Scientist: The target is an HTH merR-type domain-containing protein from Xanthomonadaceae: MKIGQLARAVGCNAQSIRHYESLGLLPPSQRTPTGHRRYGEEDLARLLRVRRARRQGLSLTEIRALLWTEAAPAGDDGQG

The starting nanobody is: QVQLQESGGGSVQPGGSLTLSCAASGYISSDAVRGWFRQAPGKENEGVAAIVAGSGFATYADSVKGRFTISRDNAKDTVYLRMNSLKPEDTAIYYCASQQYDDDLGRAVMYWGQGTQVTVSS

The two are predicted to dock like this:
């Protein structure tokens, strides 16, 4: 899906998606041959977990730590 | 640049204990995430434990919860992994890592140690 579709599905804007990428909360996005960013269902699931953790009062840094132990190569987000 | 130096690896019997250390040289920010990954023969790299340097918030892989404890000493810029009740499945090269935001690059950067072998004899 495109960055705009991902942002709408999560309830944020595209700049927030870029910010999360820069903080290491998502792997770098892949691009189409025309340079558009693309995202999969695993990126959506990860961002919904980030949103849930933020609502529980965790900082983005604490969420980065949680993803460390959930950062299996298959994008496994672990159970919270 | 940050450089990481690991120590404390070795061989133990099942049920034994080891403590790994990771000292950093260079600047470690209070929002750095520090911790350990491991790679067993024929397996992919997995995150073992992580701690936020400033707050001390810690998290663990399910496979090590209740057996491993991560801690830090900010005065020494060192993190520790105390490993108890070790199993043959814990045999791996353990890599210390630190991740922090780099203002010049505009993104988080990961620093890695050299790795230390932990062997739990079967």
């Amino acid at each position: 899906m495109k960055i705009g579709q991902l942002a709408r599905a999560v309830g944020c804007n595209a700049q927030s998606i870029r910010h999360y990428e820069s903080l290491g909360l998502l792997p770098p996005s892949q691009r189409t041959p025309t340079g558009h960013r693309r995202y999969g269902e695993e990126d959506l699931a990860r961002l919904l977990r980030v949103r849930r953790a933020r609502r529980q009062g965790l900082s983005l840094t604490e969420i980065r730590a949680l993803l460390w132990t959930e950062a299996a190569p298959a994008g496994d987000d672990g159970q919270g | 640049q940050v450089q990481l130096q690991e120590s404390g690896g070795g061989s133990v019997q099942p049920g034994g204990s080891l403590t790994l250390s990771c000292a950093a040289s260079g600047y470690i920010s209070s929002d750095a995430v520090r911790g350990w990954f491991r790679q067993a023969p024929g397996k992919e790299n997995e995150g073992v434990a992580a701690i936020v340097a400033g707050s001390g918030f810690a998290t663990y892989a399910d496979s090590v919860k209740g057996r491993f404890t991560i801690s830090r000493d900010n005065a020494k810029d060192t993190v520790y992994l105390r490993m108890n009740s070790l199993k043959p499945e814990d045999t791996a090269i353990y890599y210390c890592a630190s991740q922090q935001y780099d203002d010049d690059l505009g993104r988080a950067v990961m620093y890695w140690g050299q790795g230390t072998q932990v062997t739990v004899s079967s």

Every structure and effect here is computed, with outcomes drawn from comparing predicted interfaces rather than from measurement.

The first round is V33N+R107H, numbering sequentially along the chain. What happens?

Colleague: The binder's V33, in CDR1, rests against the target's R64, A65 and W68, while R107 in CDR3 meets target S22. The pair is predicted to improve binding and becomes the parent. Both new residues keep those partners, and binder Q99 gains a hydrogen bond to W68 while losing one to R64. Neither mutation can be credited alone.

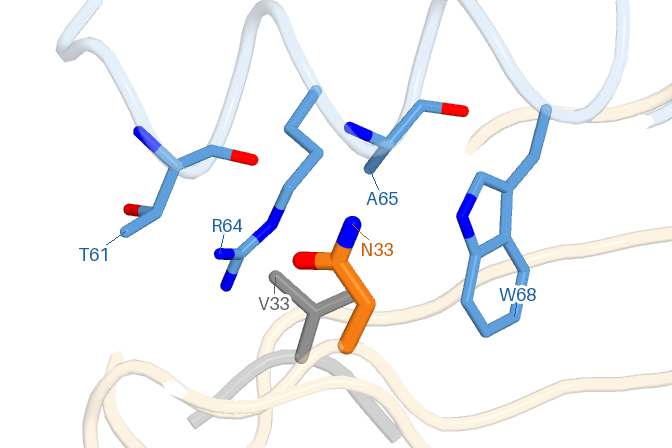
V33N beside T61, R64, A65 and W68, with the old side chain gray, the new one orange and target residues blue. These views use one predicted model apiece and draw its polar contacts as dashes; only those that persist from model to model count as bonds in the text.

Scientist: What about G35K+S98R+G106D?

Colleague: G35 and S98 only graze the target's W68, and G106 its S22. The variant ranks far worse, with no reliable placement on the target. Long, charged side chains may crowd W68.

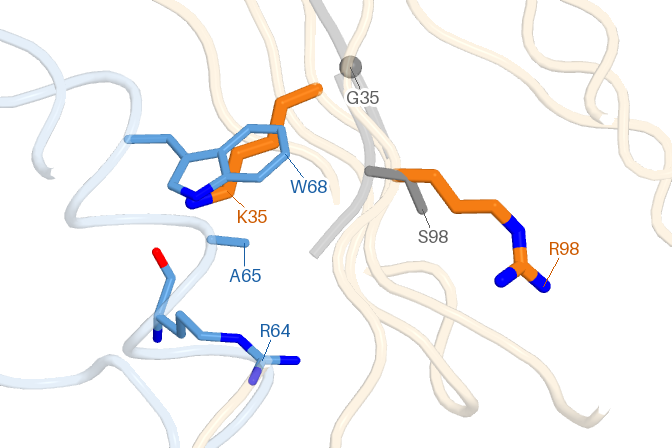
G35K and S98R near R64, A65 and W68, overlaid on the parent's pose.

Scientist: And N33E+V52Y?

Colleague: N33 lies against target R64, A65 and W68, and V52 in CDR2 against T61 and E62. Predicted affinity is much lower, and the binding mode is uncertain. Glutamate might seem to suit R64, but partly burying its charge could be costly, as could tyrosine's bulk.

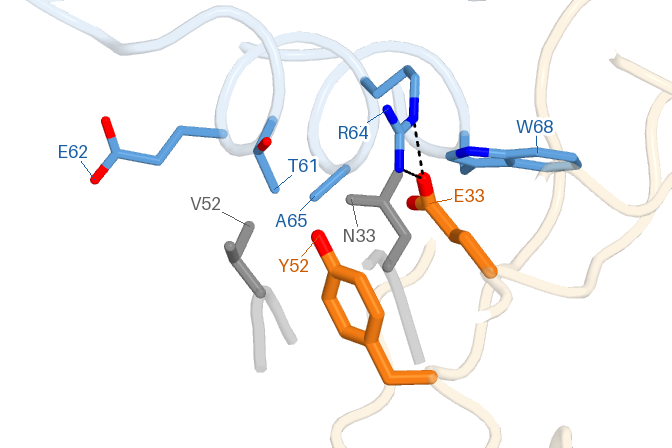
N33E and V52Y with T61, E62, R64, A65 and W68.

Scientist: How does A97R+A108V fare in CDR3?

Colleague: A97 contacts target W68, while A108 touches L23 and forms a backbone-to-backbone hydrogen bond with S22. This ranks worse. Those contacts survive, V108 reaches G24, and binder N33 gains hydrogen bonds, but binder M110 leaves W68. Arginine may disturb the packing around that ring.

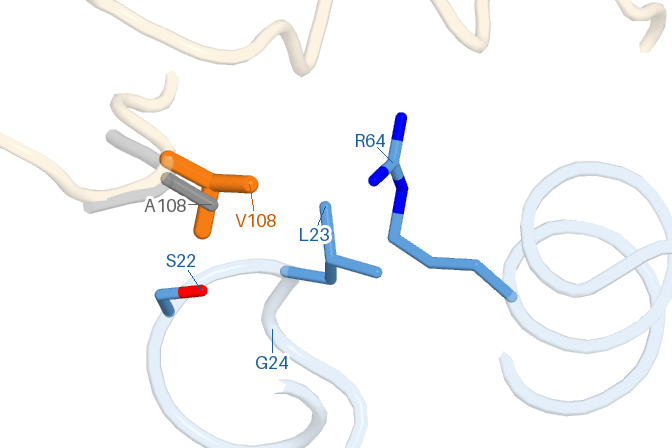
A108V with S22, L23, G24 and R64.

Scientist: What does N33K+A50V do?

Colleague: N33 and CDR2's A50 both border the target's A65 and W68. The pair is predicted to impair binding severely, leaving no dependable pose. Lysine could repel target R64, and branched valine may need more room than alanine leaves.

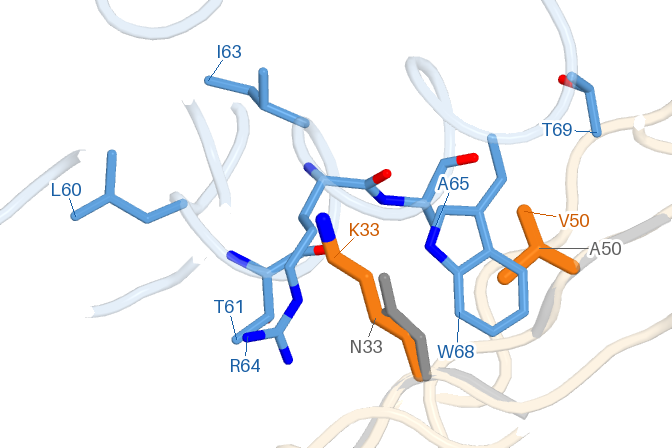
N33K and A50V around R64, A65 and W68, overlaid on the parent's pose.

Scientist: And A97L+A108Y?

Colleague: These are again the alanines facing the target's W68 and its S22 and L23. The design ranks far worse and cannot be placed with confidence. Since both enlarged pairs fall behind, at least one site probably has little spare room.

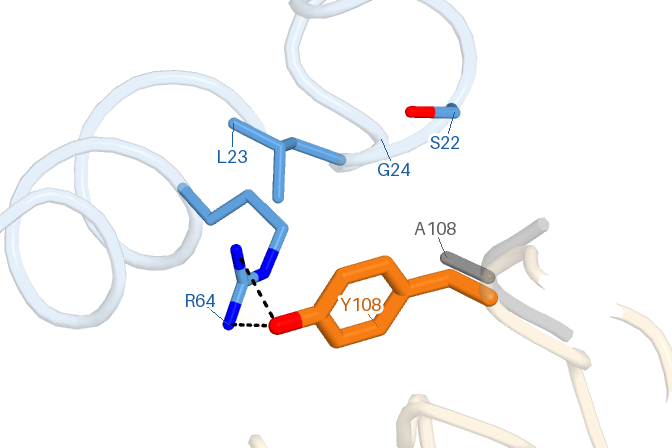
A108Y with S22, L23, G24 and R64.

Scientist: What comes of N33V+R34M+H107R?

Colleague: This restores the starting residues in place of N33, against target R64, A65 and W68, and H107, against S22. R34 just brushes W68. Predicted affinity is lower. The substituted positions keep their partners, but binder D31 loses touch with target T61. That is consistent with the first round's pair being useful, though R34M clouds the comparison.

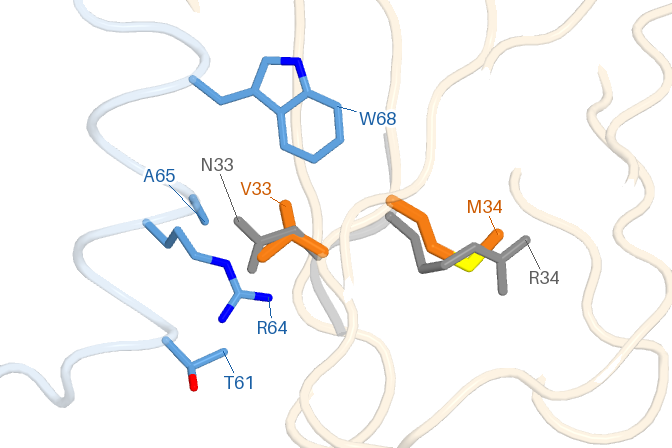
N33V and R34M with T61, R64, A65 and W68.

Scientist: How about N33E+A50L?

Colleague: Both original residues sit against the target's A65 and W68, with N33 also meeting R64. The variant ranks far worse, without a trustworthy pose. Glutamate's charge or leucine's size could be responsible, so the parent stays.

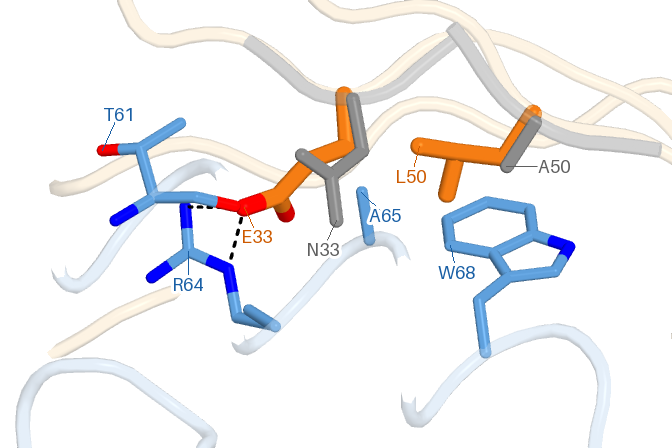
N33E and A50L with T61, R64, A65 and W68.

Scientist: What happens with V52H+T59P in CDR2?

Colleague: V52 touches target T61 and E62. T59 lies along A65, L66 and T69, and hydrogen-bonds to T69. Predicted affinity is higher, making this the parent. H52 keeps valine's contacts and adds a hydrogen bond to T61, while P59 covers threonine's patch without its bond. Binder N33 now bonds to R64 and the backbones of T61 and A65. Histidine plausibly suits its polar neighbors, and proline the largely nonpolar patch.

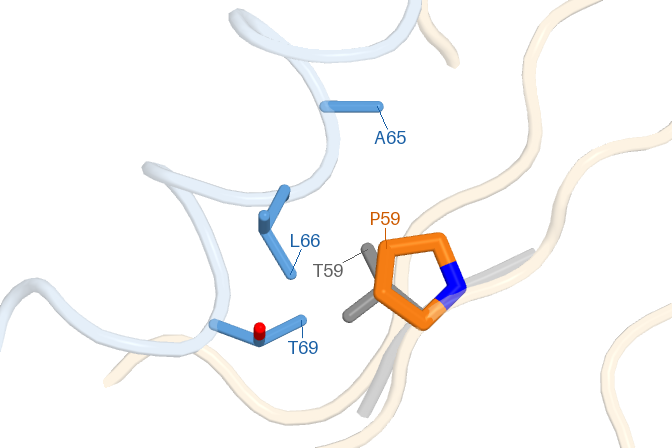
T59P with A65, L66 and T69.

Scientist: And D31E+G35Y+G106Y?

Colleague: D31 touches target T61 and has a backbone hydrogen bond with R64, whereas the glycines hardly reach W68 and S22. The trio is predicted to impair binding. E31 bonds to T61 and Y35 settles against A65 and W68, but binder N33 and A50 both lose W68. The tyrosine seems to displace existing packing.

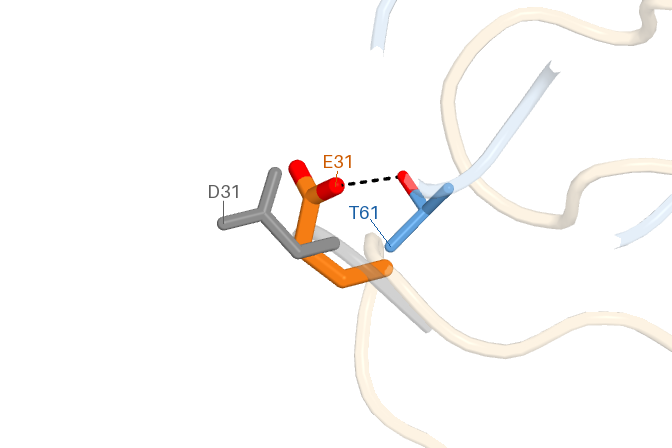
D31E beside T61.

Scientist: What about N33V+P59T?

Colleague: N33 hydrogen-bonds to target T61, R64 and A65, and P59 covers A65, L66 and T69. Reverting both ranks far worse. T59 recovers its bond to T69 and binder D31 gains a salt bridge with R64, but valine cannot make asparagine's side-chain bonds, and binder H52 loses its bond to T61. Histidine's fit may therefore depend on N33, P59 or both.

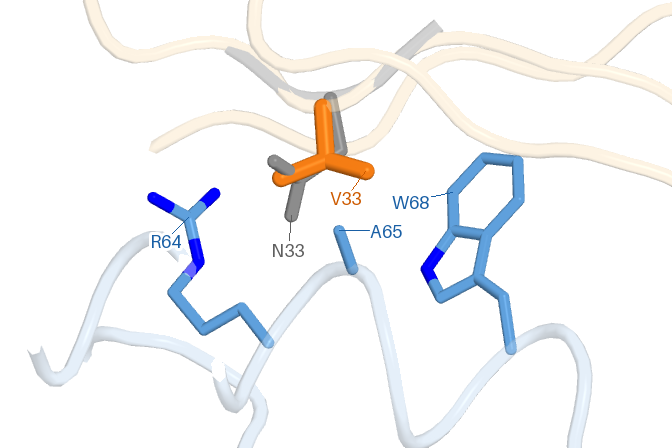
N33V with R64, A65 and W68, the parent overlaid on the new pose.

Scientist: How does R34M+A58T+D104S do?

Colleague: R34 skims target W68, and A58 and D104 make no consistent contact. The combination ranks better and is carried forward. The new residues add no contacts, and binder N33 even loses its bonds to the target backbone, so the contacts do not explain the gain. R34M also appeared in a losing variant, so its own value is unclear.

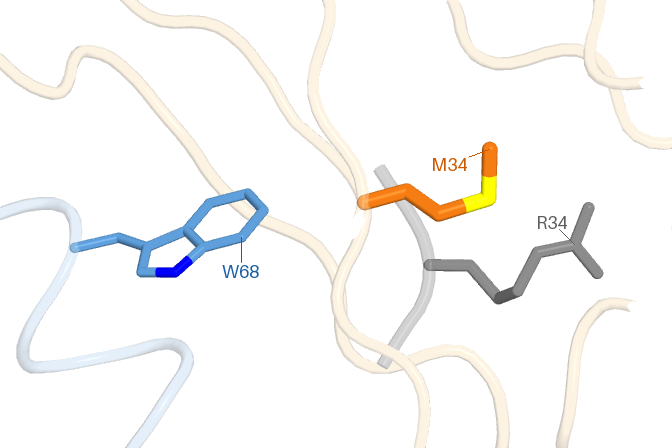
R34M near W68.

Scientist: And N33W+F57L?

Colleague: N33 still bonds to target R64 beside A65 and W68, while F57 in CDR2 leans on L58, E62 and L66. Predicted affinity is far lower, with no settled pose. Tryptophan may overfill the space at 33, and leucine may cover the target's leucines less well.

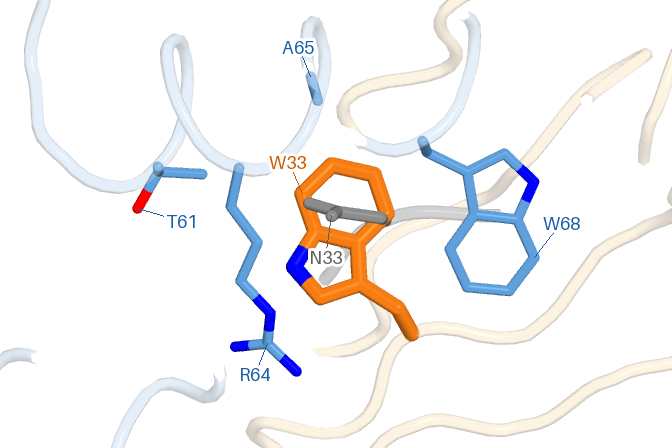
N33W with T61, R64, A65 and W68.

Scientist: What does S55G+P59K give?

Colleague: S55 hydrogen-bonds to target E62, and P59 rests on A65, L66 and T69. This ranks much worse, and its placement is unreliable. Glycine removes the bonding hydroxyl, and lysine's charge probably suits that patch poorly.

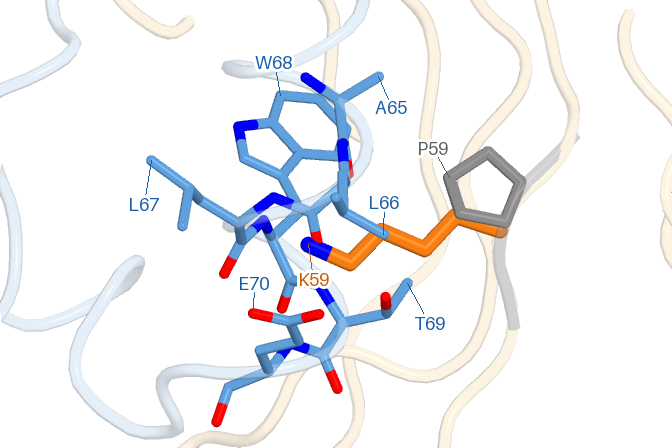
P59K near A65, L66 and T69, overlaid on the parent's pose.

Scientist: And A50L+S55G+P59R?

Colleague: Besides those same S55 and P59 contacts, this alters A50, against target A65 and W68. It is predicted to impair binding greatly, again without a credible pose. Crowding, a missing hydroxyl and added charge could each contribute.

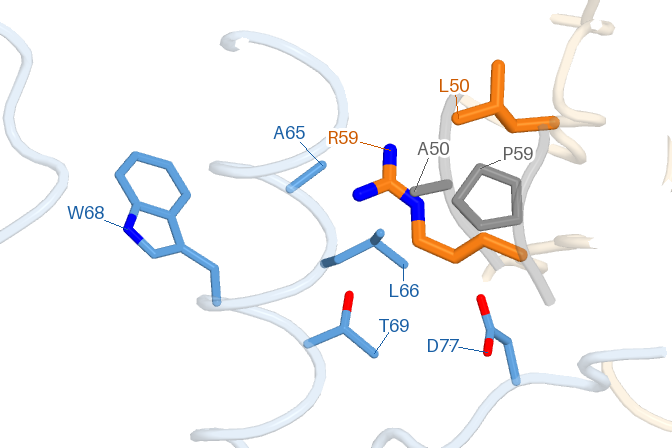
P59R and A50L with A65, L66, W68 and T69.

Scientist: What about D31G+Q99M?

Colleague: D31 touches target T61, and both residues make backbone hydrogen bonds with R64. Q99 also lies against R64 and W68, bonding to the latter. The variant ranks far worse, with no clear binding mode. Methionine lacks glutamine's amide, and glycine may loosen CDR1.

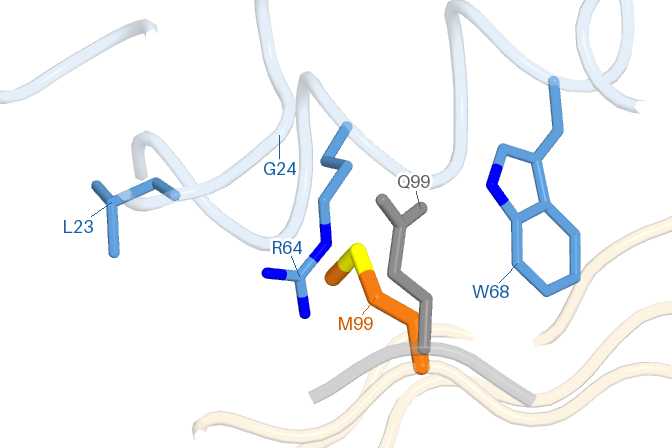
Q99M with L23, G24, R64 and W68, overlaid on the parent's pose.

Scientist: Which design is best overall?

Colleague: The one carrying V33N+R34M+V52H+A58T+T59P+D104S+R107H. It ranks far better than the start, with moderate confidence in its predicted interface: QVQLQESGGGSVQPGGSLTLSCAASGYISSDANMGWFRQAPGKENEGVAAIHAGSGFTPYADSVKGRFTISRDNAKDTVYLRMNSLKPEDTAIYYCASQQYDDSLGHAVMYWGQGTQVTVSS

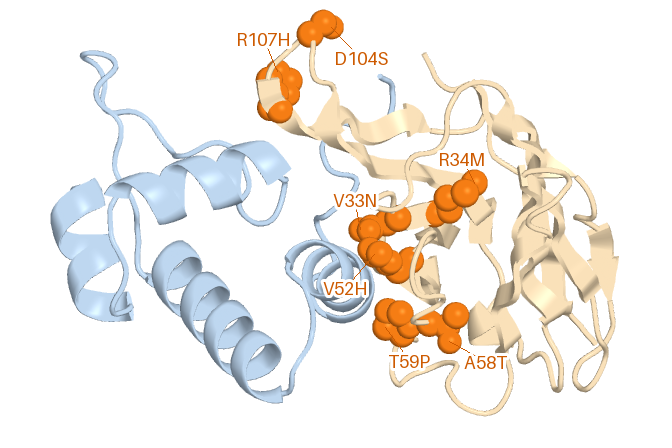
The final complex, target pale blue and binder pale orange, with side chains that differ from the start as orange spheres.

Scientist: So what does this target want from a binder?

Colleague: The predictions favor a close fit around the target's T61 to T69 stretch. Its W68 is surrounded by the binder's N33, F37, A50, A97, Q99 and M110, with small residues preferred at 35, 50 and 97. Neutral polar side chains supply hydrogen bonds: N33 to R64, H52 to T61, S55 to E62 and Q99 to W68. Nonpolar F57 and P59 cover L66, while D31 holds R64 through a backbone bond. At the target's S22 and L23, the favored arrangement is a small A108 bonding through its backbone, flanked by Y101 and H107.

They disfavor charge or bulk at 33 and 35, enlarging the alanines, positive charge at 59, and stripping the polar groups from 55 or 99. Because the mutations always came in combination, each single-position preference remains an inference.